# Redesigning a minibinder against an eIF5A-like N-terminal domain

The surface covered by this binder is mostly a sheet of β strands. Its middle is apolar, with aromatic and aliphatic side chains facing outward. The target's N-terminal segment runs along one side, and a loop near its C-terminus lies close by. Acidic side chains and a lysine sit around the rim, so the patch offers grease in the centre and charge at the edges.

The target is the translation initiation factor 5A-like N-terminal domain-containing protein from Nosematidae, possibly one domain of a longer chain: MENFCVFHEESIDRKDIKPGHYIKIDENKYTKVESTGSCKTGKHGSAKTLVSCKDISTGNNRDLVLTSSDKATVVKMAKFSAKLIDFDGTAVSLQDVNGNFVQLDVEKAMDDEDKKKIREVMESNQGVEEFDFVCKALPGYLKLDLIKPSKD

The binder is a 92-residue minibinder, and its starting sequence was: MKLLKEELGEDYQYLEYESDEGEKITVVVDEFNETGGIIFARIRIEIDGDESTKNVLVYVNASKIKNPYDKFYNLKDVVEKMIKHILKKRKQ

Predicted starting complex, target first:
């Protein structure tokens, strides 16, 4: 697994934008490409690339319109799996398979449903279940998605 | 666990601890880097002379580090949690 601490940005032509790309729209602000299309404004207008996106931080839809001279800055989202090693009520501490440690504020990094699940399991001494997470990172963005381990 | 020594430099932090069982723990934190409000550092830990080197970072929200925009980063809270975890695993 590659070290998630390094973010690589690449400048690409508008025509090379594909669903799944993460496009930088401002410092520490990214959108995920959902679909692309083209249009021509008016009978004699030049072709434009329409990019339908979702804002990574808010989940809101965002449309970009790019012309032939425009380029997009694309970044690869860092993704890695990690196990829960500590939860102190406000932050989770995780360790991945390479021994890297991650500490995150749960209020900013996790959905309310996942927070509830962690608290419920930590209050119960019934199972020997370990929490696994997928960590997703871009500059200015860090999110944890809980992977539910199989019970029984 | 008892903190015995702390040295905080411009791009360097050194810590010494003693565990409840008397183990001697030394920590070097260096190679600080901040990108997008996420702080990364190399953390090297020795316990009774046995090196445990980690490529970590992690303090993922710079607002959680006291004075994160000064030239000095203090990762003591993160380090202490790492040490506790390592010591727990050594007893298992």
């Amino acid at each position: 697994m590659e070290n998630f601490c390094v973010f690589h940005e690449e400048s690409i032509d508008r025509k090379d934008i594909k669903p799944g790309h993460y496009i930088k729209i401002d410092e520490n602000k990214y959108t995920k490409v959902e679909s692309t299309g083209s249009c021509k404004t008016g009978k004699h207008g030049s072709a434009k690339t329409l990019v339908s996106c979702k804002d990574i931080s808010t989940g809101n839809n965002r449309d970009l319109v790019l012309t032939s001279s425009d380029k997009a800055t694309v970044v690869k989202m860092a993704k890695f799996s990690a196990k829960l090693i500590d939860f102190d009520g406000t932050a989770v501490s995780l360790q991945d398979v390479n021994g890297n440690f991650v500490q995150l504020d749960v209020e900013k990094a996790m959905d309310d449903e996942d927070k509830k699940k962690i608290r419920e399991v930590m209050e119960s001494n019934q199972g020997v279940e370990e929490f696994d997470f997928v960590c997703k990172a871009l500059p200015g963005y860090l999110k944890l998605d809980l992977i539910k381990p199989s019970k029984d | 666990m008892k903190l015995l020594k702390e040295e905080l430099g411009e791009d360097y932090q050194y810590l010494e601890y003693e565990s409840d069982e008397g183990e001697k723990i030394t920590v070097v934190v260096d190679e600080f880097n901040e990108t997008g409000g996420i702080i990364f550092a190399r953390i090297r830990i020795e316990i009774d002379g046995d090196e445990s080197t980690k490529n970590v970072l992690v303090y993922v929200n710079a607002s959680k580090i006291k004075n994160p925009y000064d030239k000095f980063y203090n990762l003591k809270d993160v380090v202490e949690k790492m040490i506790k975890h390592i010591l727990k695993k050594r007893k298992q």

In the starting model, binder L57 and F40 lay against target C5, while V56 and M82 met F101. T35 rested on F7 and P139, and H85 covered I85. At the rim, binder K64 and K81 formed salt bridges with target D105 and D88. The backbone of binder G36 hydrogen-bonded to that of G140.

Structures and outcomes alike come from a prediction model, and real binding may differ.

## L57E

L57 sits in the binder's fifth strand, where its side chain rested on target C5. The replacement put a carboxylate there. The variant was predicted to be deleterious, and L57 was kept. The model no longer settled on a reliable placement for the binder, so there are no new contacts to read. A likely reason is that a charged group is costly to bury beside an apolar surface.

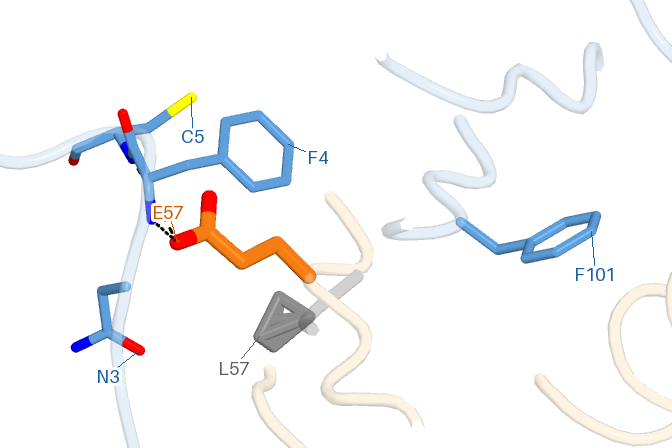
Close-up of L57E with target residues N3, F4, C5 and F101; the old side chain is gray, the new one orange and the target blue. Each close-up shows one of several predicted models, with close polar atoms joined by dashes; the text follows the consensus of the predictions, so the two can differ.

## F40P

F40, in the fourth strand, also lay against C5. Proline took its place. This variant ranked worse than the best design so far in the prediction, and F40 stayed. Again the binder had no dependable modelled position. Proline gives up the aromatic surface and is a poor fit within a β strand, which probably explains the loss.

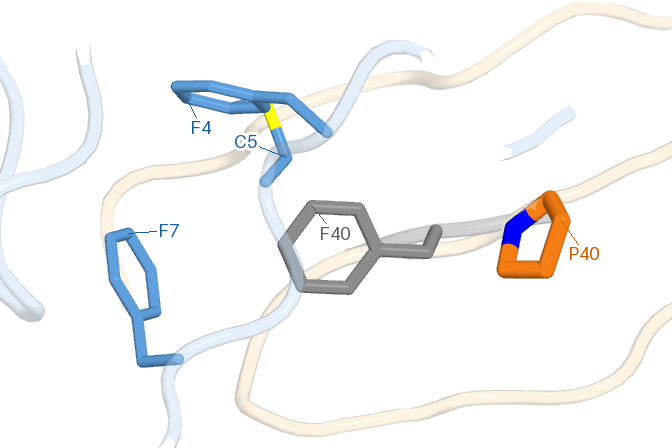
Close-up of F40P with target residues F4, C5 and F7.

## N61Q/M82F/H85F

Three positions changed together. N61, in a loop, only grazed target K108. M82 and H85, both on the first helix, covered F101 and I85 respectively. The variant was superior by the score, and all three replacements were carried forward.

In the new model F82 and F85 each touched both I85 and F101, and Q61 lay against D105. I38 gained contact with G140, while T35 lost F7 and G36 lost its backbone hydrogen bond. Two phenylalanines plausibly suit this greasy patch, but the three changes were never separated.

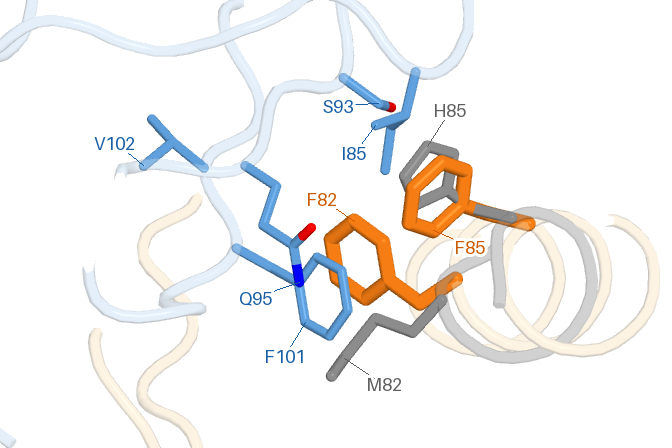
Close-up of M82F and H85F with target residues I85, S93, Q95, F101 and V102.

## Q61N/A62P/V78A

The next variant returned position 61 to asparagine, replacing the Q61 that lay against D105. It also changed A62, a loop residue with no lasting target contact, and V78, a helix residue resting on Q103. It scored above the best design so far, and all three replacements were carried forward.

The binder shifted on the target. The N61 side chain now hydrogen-bonded to the backbone of K108, P62 skimmed N28 and G140, and A78 still met Q103. G36 recovered its backbone hydrogen bond to G140, and I38 moved from G140 and L142 to F7. The polar contact at N61 may have helped, though the credit cannot be divided.

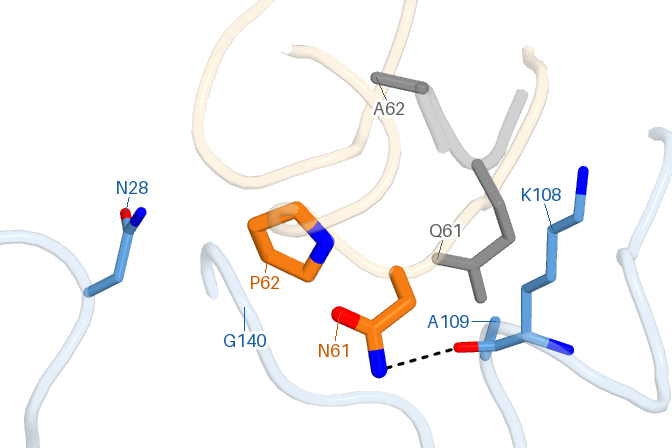
Close-up of Q61N and A62P with target residues N28, K108, A109 and G140, the old binder laid onto the new pose.

## E31K/Y59F/P62A

E31, on the third strand, had marginal contact with M1, and P62 skimmed N28 and G140. Y59, on the fifth strand, was far more involved: it covered F80, V102, L104, A137 and L142, and its backbone hydrogen-bonded to Q103 and D105. The variant was predicted to be strongly deleterious, so none of the changes was kept.

F59 retained only V102 and L104 and lost both backbone hydrogen bonds. K31 and A62 had no lasting contact. Losing the tyrosine hydroxyl may have mattered, but the other two changes cloud the comparison.

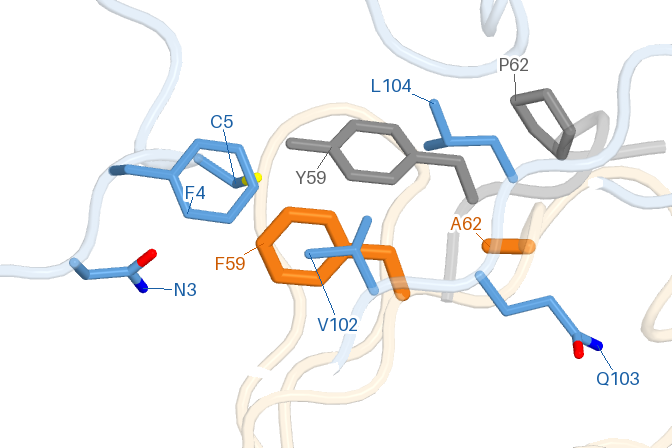
Close-up of Y59F and P62A with target residues N3, F4, C5, V102, Q103 and L104, the old binder laid onto the new pose.

## L57F/Y59F/P62V

By this stage L57 touched F4, C5 and V102, and its backbone paired with F101 and Q103. Phenylalanine replaced it, alongside Y59F again and valine at P62. The variant ranked worse by prediction, and the best design so far was unchanged.

F57 kept its backbone hydrogen bonds but moved to E2, F4 and N100. F59 also kept its backbone bonds, yet its side chain now met only L104 and P139. V62 had no lasting contact, and G36 lost its bond to G140. The larger ring at 57 may not fit where leucine did, although this combination cannot prove it.

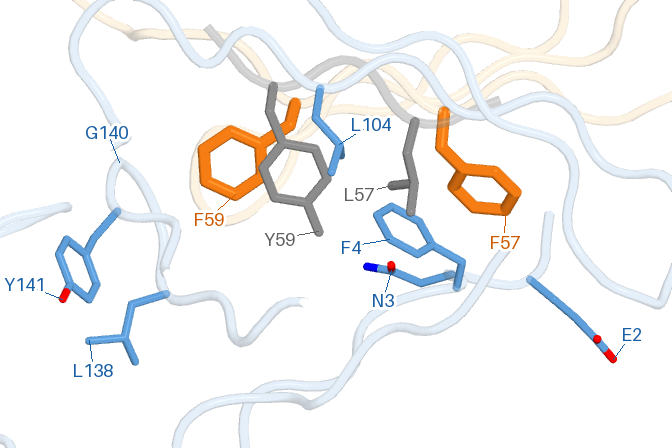
Close-up of Y59F and L57F with target residues E2, N3, F4, L104, L138, G140 and Y141.

## E31M/V56K/L57R

This variant placed methionine at E31, which skimmed M1, lysine at V56, which lay on F101, and arginine at L57, with its apolar contacts and paired backbone. It scored far below the best design so far in the prediction, and all three original residues stayed. The model gave no trustworthy placement. Two new positive charges beside apolar target residues are a plausible cause, with the share of each unknown.

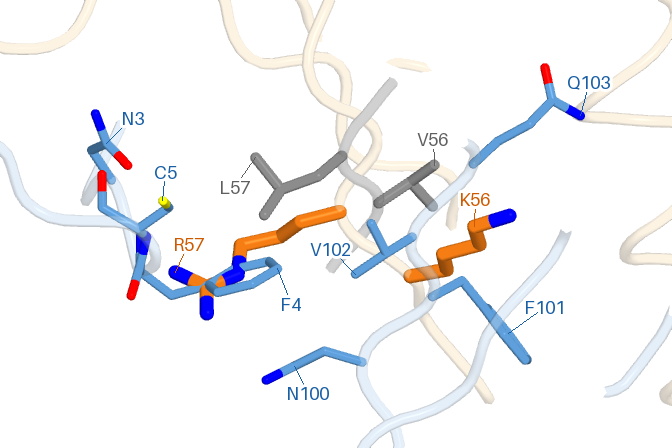
Close-up of L57R and V56K with target residues N3, F4, C5, N100, F101, V102 and Q103, the variant laid onto the earlier design's pose.

## E31Q/N61Y/K81E

Here E31 became glutamine. N61, whose side chain hydrogen-bonded to the backbone of K108, became tyrosine. K81, which formed a salt bridge with D88, became glutamate. The variant was far inferior by the score, and nothing was carried forward. No reliable complex was modelled. Glutamate would replace attraction with repulsion near D88, a likely contributor, but the bulk of Y61 could also have played a part.

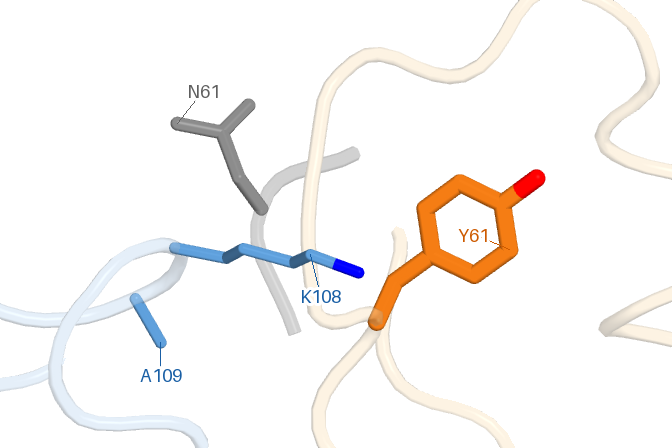
Close-up of N61Y with target residues K108 and A109, the variant laid onto the earlier design's pose.

## T35I/L57I/V60K

T35 rested on P139, L57 held its place over F4, C5 and V102, and V60, in the loop after the fifth strand, lay against D105. Isoleucine replaced the first two and lysine the third. The prediction ranked this variant far worse, and the best design so far stood. The binder's position was not resolved with any certainty. Lysine near an aspartate should not be unfavorable on charge alone, so the cause remains open.

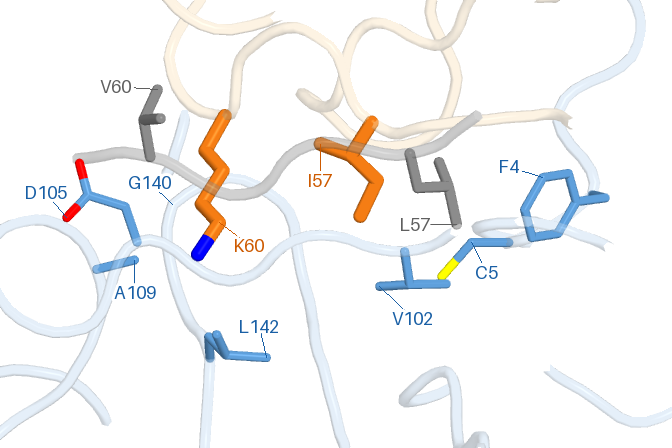
Close-up of L57I and V60K with target residues F4, C5, V102, D105, A109, G140 and L142, the variant laid onto the earlier design's pose.

## K64D

K64, in a loop at the rim, lay along target K108 with D105 nearby. Aspartate reversed its charge. This single replacement was predicted to be severely deleterious, and K64 was retained.

D64 did form a salt bridge with K108, but it also sat near the like-charged D105. Elsewhere, G36 lost its backbone hydrogen bond, T35 left P139 and L57 left C5. Repulsion from D105 is the simplest explanation, and the new salt bridge evidently did not compensate.

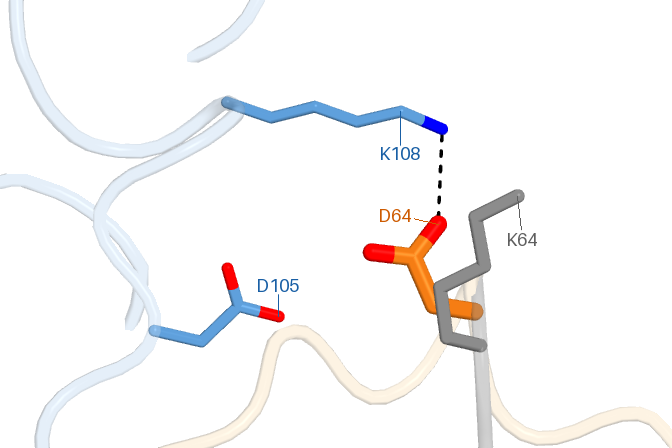
Close-up of K64D with target residues D105 and K108.

## F32L

F32 lies on the third strand and had no lasting contact with the target. Leucine took its place. The variant ranked better in the prediction, and L32 was carried forward.

L32 did not touch the target either. The one recorded gain was at F82, which now also met Q103. The contacts do not explain the improvement; an effect within the binder itself is possible but not shown.

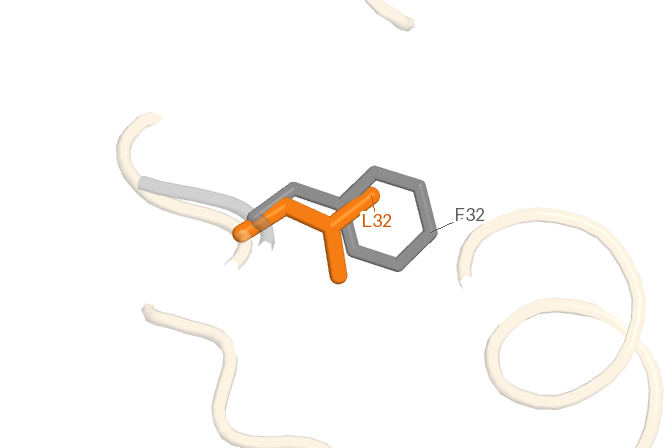
Close-up of F32L, with no target residue close enough to be drawn.

## I86W

I86, on the first helix, lay against F101. Tryptophan is also apolar but much larger. The variant was far inferior by the score, and I86 stayed.

The binder moved, and W86 ended with no lasting target contact. Y59 came away from F80 and A137, and N61 lost its hydrogen bond to the backbone of K108. The indole was probably too bulky for the space isoleucine had filled.

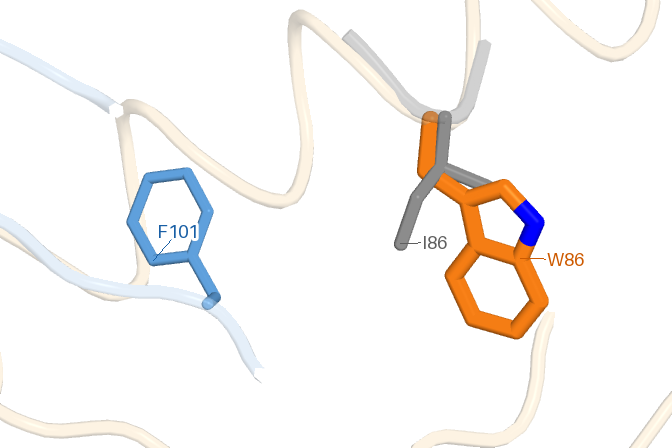
Close-up of I86W with target residue F101.

## K54L/K81E/F85N

K54, on the fifth strand, lay along F101, K81 paired with D88, and F85 covered I85 and F101. They became leucine, glutamate and asparagine. The variant was predicted to be strongly deleterious, and all three were rejected.

The binder shifted. L54 touched E2 only slightly, E81 lay against F4, and N85 just reached F4. The salt bridge to D88 was gone, as were G36's backbone bond and N55's hydrogen bond to N100. Losing both the positive charge and an aromatic ring fits the result, without showing which weighed more.

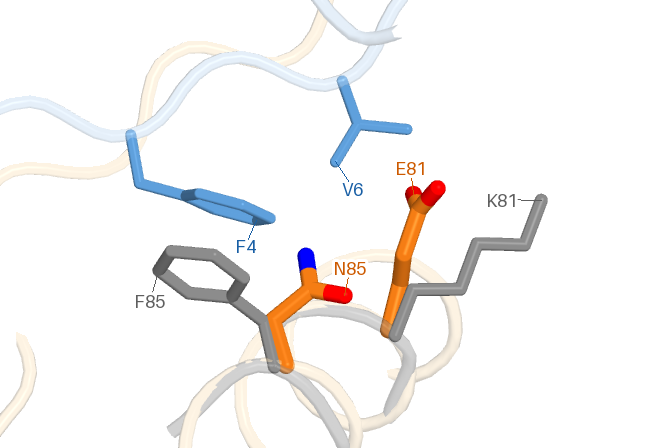
Close-up of K81E and F85N with target residues F4 and V6, the old binder laid onto the new pose.

## G36W/I38N/L57I

G36 held its backbone hydrogen bond to G140, I38 rested on F7, and L57 covered F4 and V102 while its backbone paired with F101 and Q103. Tryptophan, asparagine and isoleucine replaced them. By prediction the variant scored far below the best design so far, which remained in place.

The pose moved. W36 lay on F7 and P139 but lost the backbone bond, and N38 had only slight contact with F7 and P139. I57 kept its backbone pairing and F4 but lost V102. Polar N38 is a poor match for F7, one possible reason among three changes.

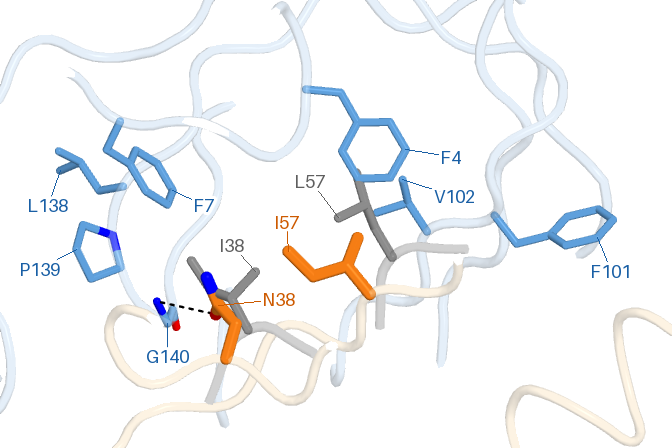
Close-up of L57I and I38N with target residues F4, F7, F101, V102, L138, P139 and G140.

## I38F/N55S/K64G

I38 still lay on F7. N55 hydrogen-bonded to N100 and paired through its backbone with F101. K64 bridged to D105 and lay along K108. Phenylalanine, serine and glycine came in together. The variant ranked far worse in the prediction, and none was kept. No dependable pose emerged. Glycine certainly removes the charge facing D105, but the separate effects are unknown.

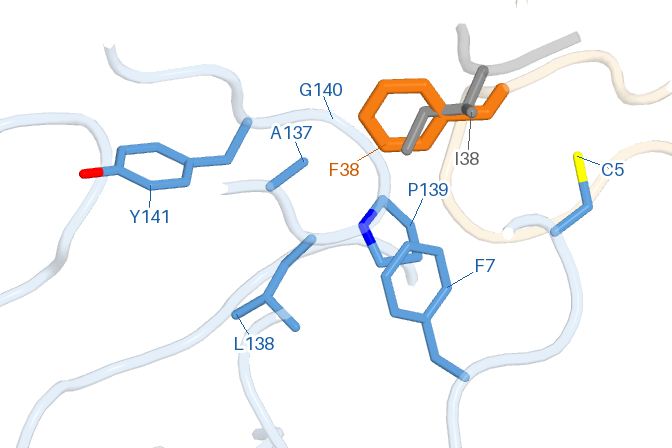
Close-up of I38F with target residues C5, F7, A137, L138, P139, G140 and Y141, the variant laid onto the earlier design's pose.

## L57Y

Tyrosine alone now replaced L57, which rested on F4 and V102. The variant was inferior by the score, and leucine was retained.

Y57 kept both backbone hydrogen bonds and V102 but exchanged F4 for N100. The binder shifted, G36 lost its bond to G140, and Y59 left F80 and A137. Tyrosine's greater size probably disturbed the fit.

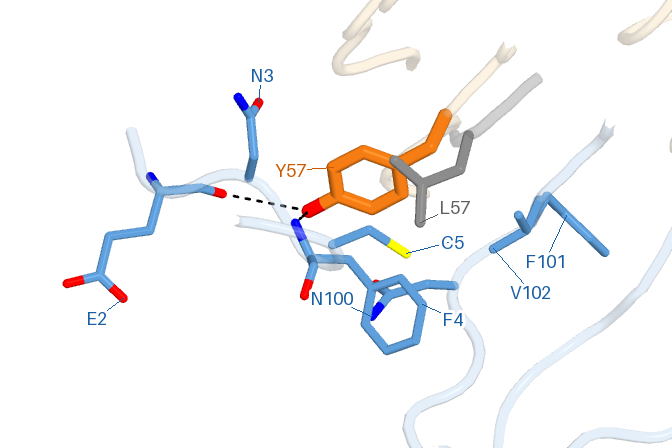
Close-up of L57Y with target residues E2, N3, F4, C5, N100, F101 and V102.

## E34Q/G36R/K81R

E34, on the third strand, had no lasting target contact. G36 had its backbone bond to G140, and K81 its salt bridge with D88. Glutamine and two arginines replaced them. The variant was predicted to be highly deleterious, and the best design so far did not change.

R81 preserved the salt bridge and added a hydrogen bond to Q103, so lost charge pairing does not explain the result. R36 merely brushed E27 and N28, and the backbone bond was lost. That loss may have contributed, as may the bulk of arginine at a glycine position.

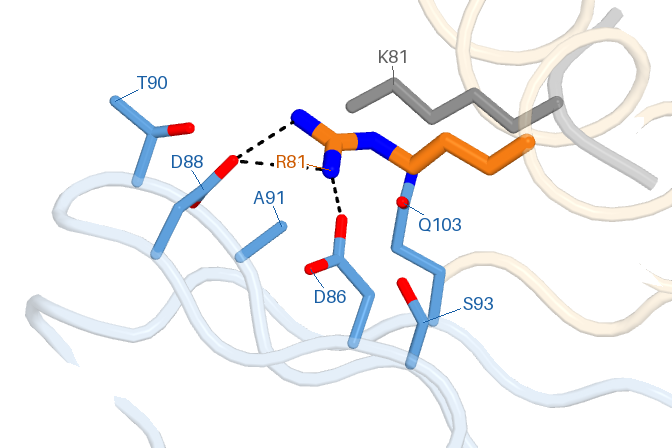
Close-up of K81R with target residues D86, D88, T90, A91, S93 and Q103.

## F40T/L57Y/F85Y

F40 lay on N3 and C5, L57 on F4 and V102, and F85 on I85 and F101. Threonine and two tyrosines replaced them. The variant ranked worse in the prediction, and its changes were discarded.

T40 had no lasting contact, Y57 kept only its backbone bond to F101, and Y85 kept I85 but lost F101. The pose shifted, and N61 lost its bond to the backbone of K108. Threonine's smaller, non-aromatic side chain may be part of the cause.

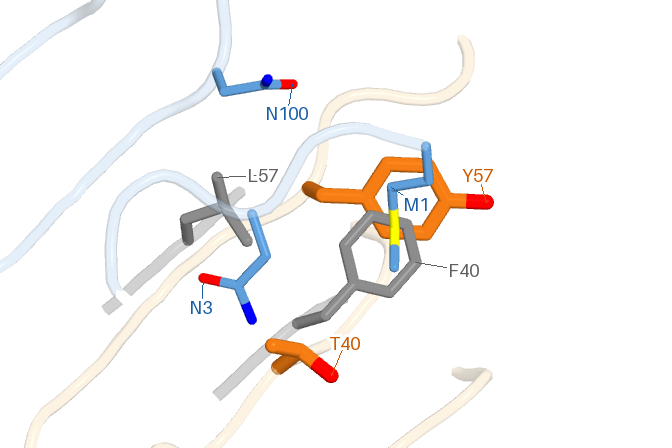
Close-up of L57Y and F40T with target residues M1, N3 and N100, the old binder laid onto the new pose.

## The overall best design

The best design was the one completed by F32L. It ranked far better than the start by prediction and differed from it by F32L, A62P, V78A, M82F and H85F; position 61 was asparagine again: MKLLKEELGEDYQYLEYESDEGEKITVVVDELNETGGIIFARIRIEIDGDESTKNVLVYVNPSKIKNPYDKFYNLKDAVEKFIKFILKKRKQ

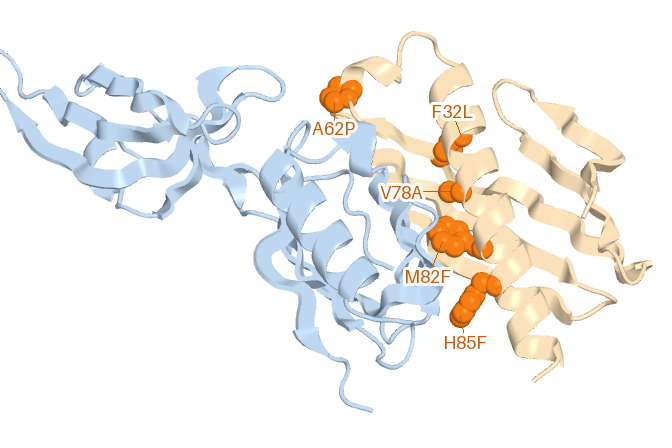
The whole final complex, with the target pale blue, the binder pale orange and the side chains that differ from the start shown as orange spheres.

## What this target wants from a binder

The predictions favor an apolar centre. Binder F82, F85 and I86 meet target I85 and F101, and phenylalanine at 82 and 85 arrived with a gain, though alongside N61Q. Position 86 favors isoleucine over tryptophan, a clear size limit from a single replacement.

On the fifth strand, leucine is the favored residue at 57. Glutamate and tyrosine each fared worse alone; phenylalanine, arginine and isoleucine failed only in combinations. Y59 is best kept, since both variants with phenylalanine there lost ground, but neither isolated it. F40 should stay aromatic: proline failed alone, and threonine failed in company.

At the rim, the predictions favor a positive charge at 64, facing D105; aspartate there was strongly unfavorable. Lysine at 81 suits D88, and both variants with glutamate fared badly, again among other changes. Asparagine at 61 can hydrogen-bond to the backbone of K108, and glycine at 36 leaves room for a backbone bond to G140.

Avoid burying charge in the apolar centre, placing acids beside D88 or D105, and adding bulk where the fit is already close. The gain from F32L is a reminder that residues away from the target can matter too, for reasons the contacts do not reveal.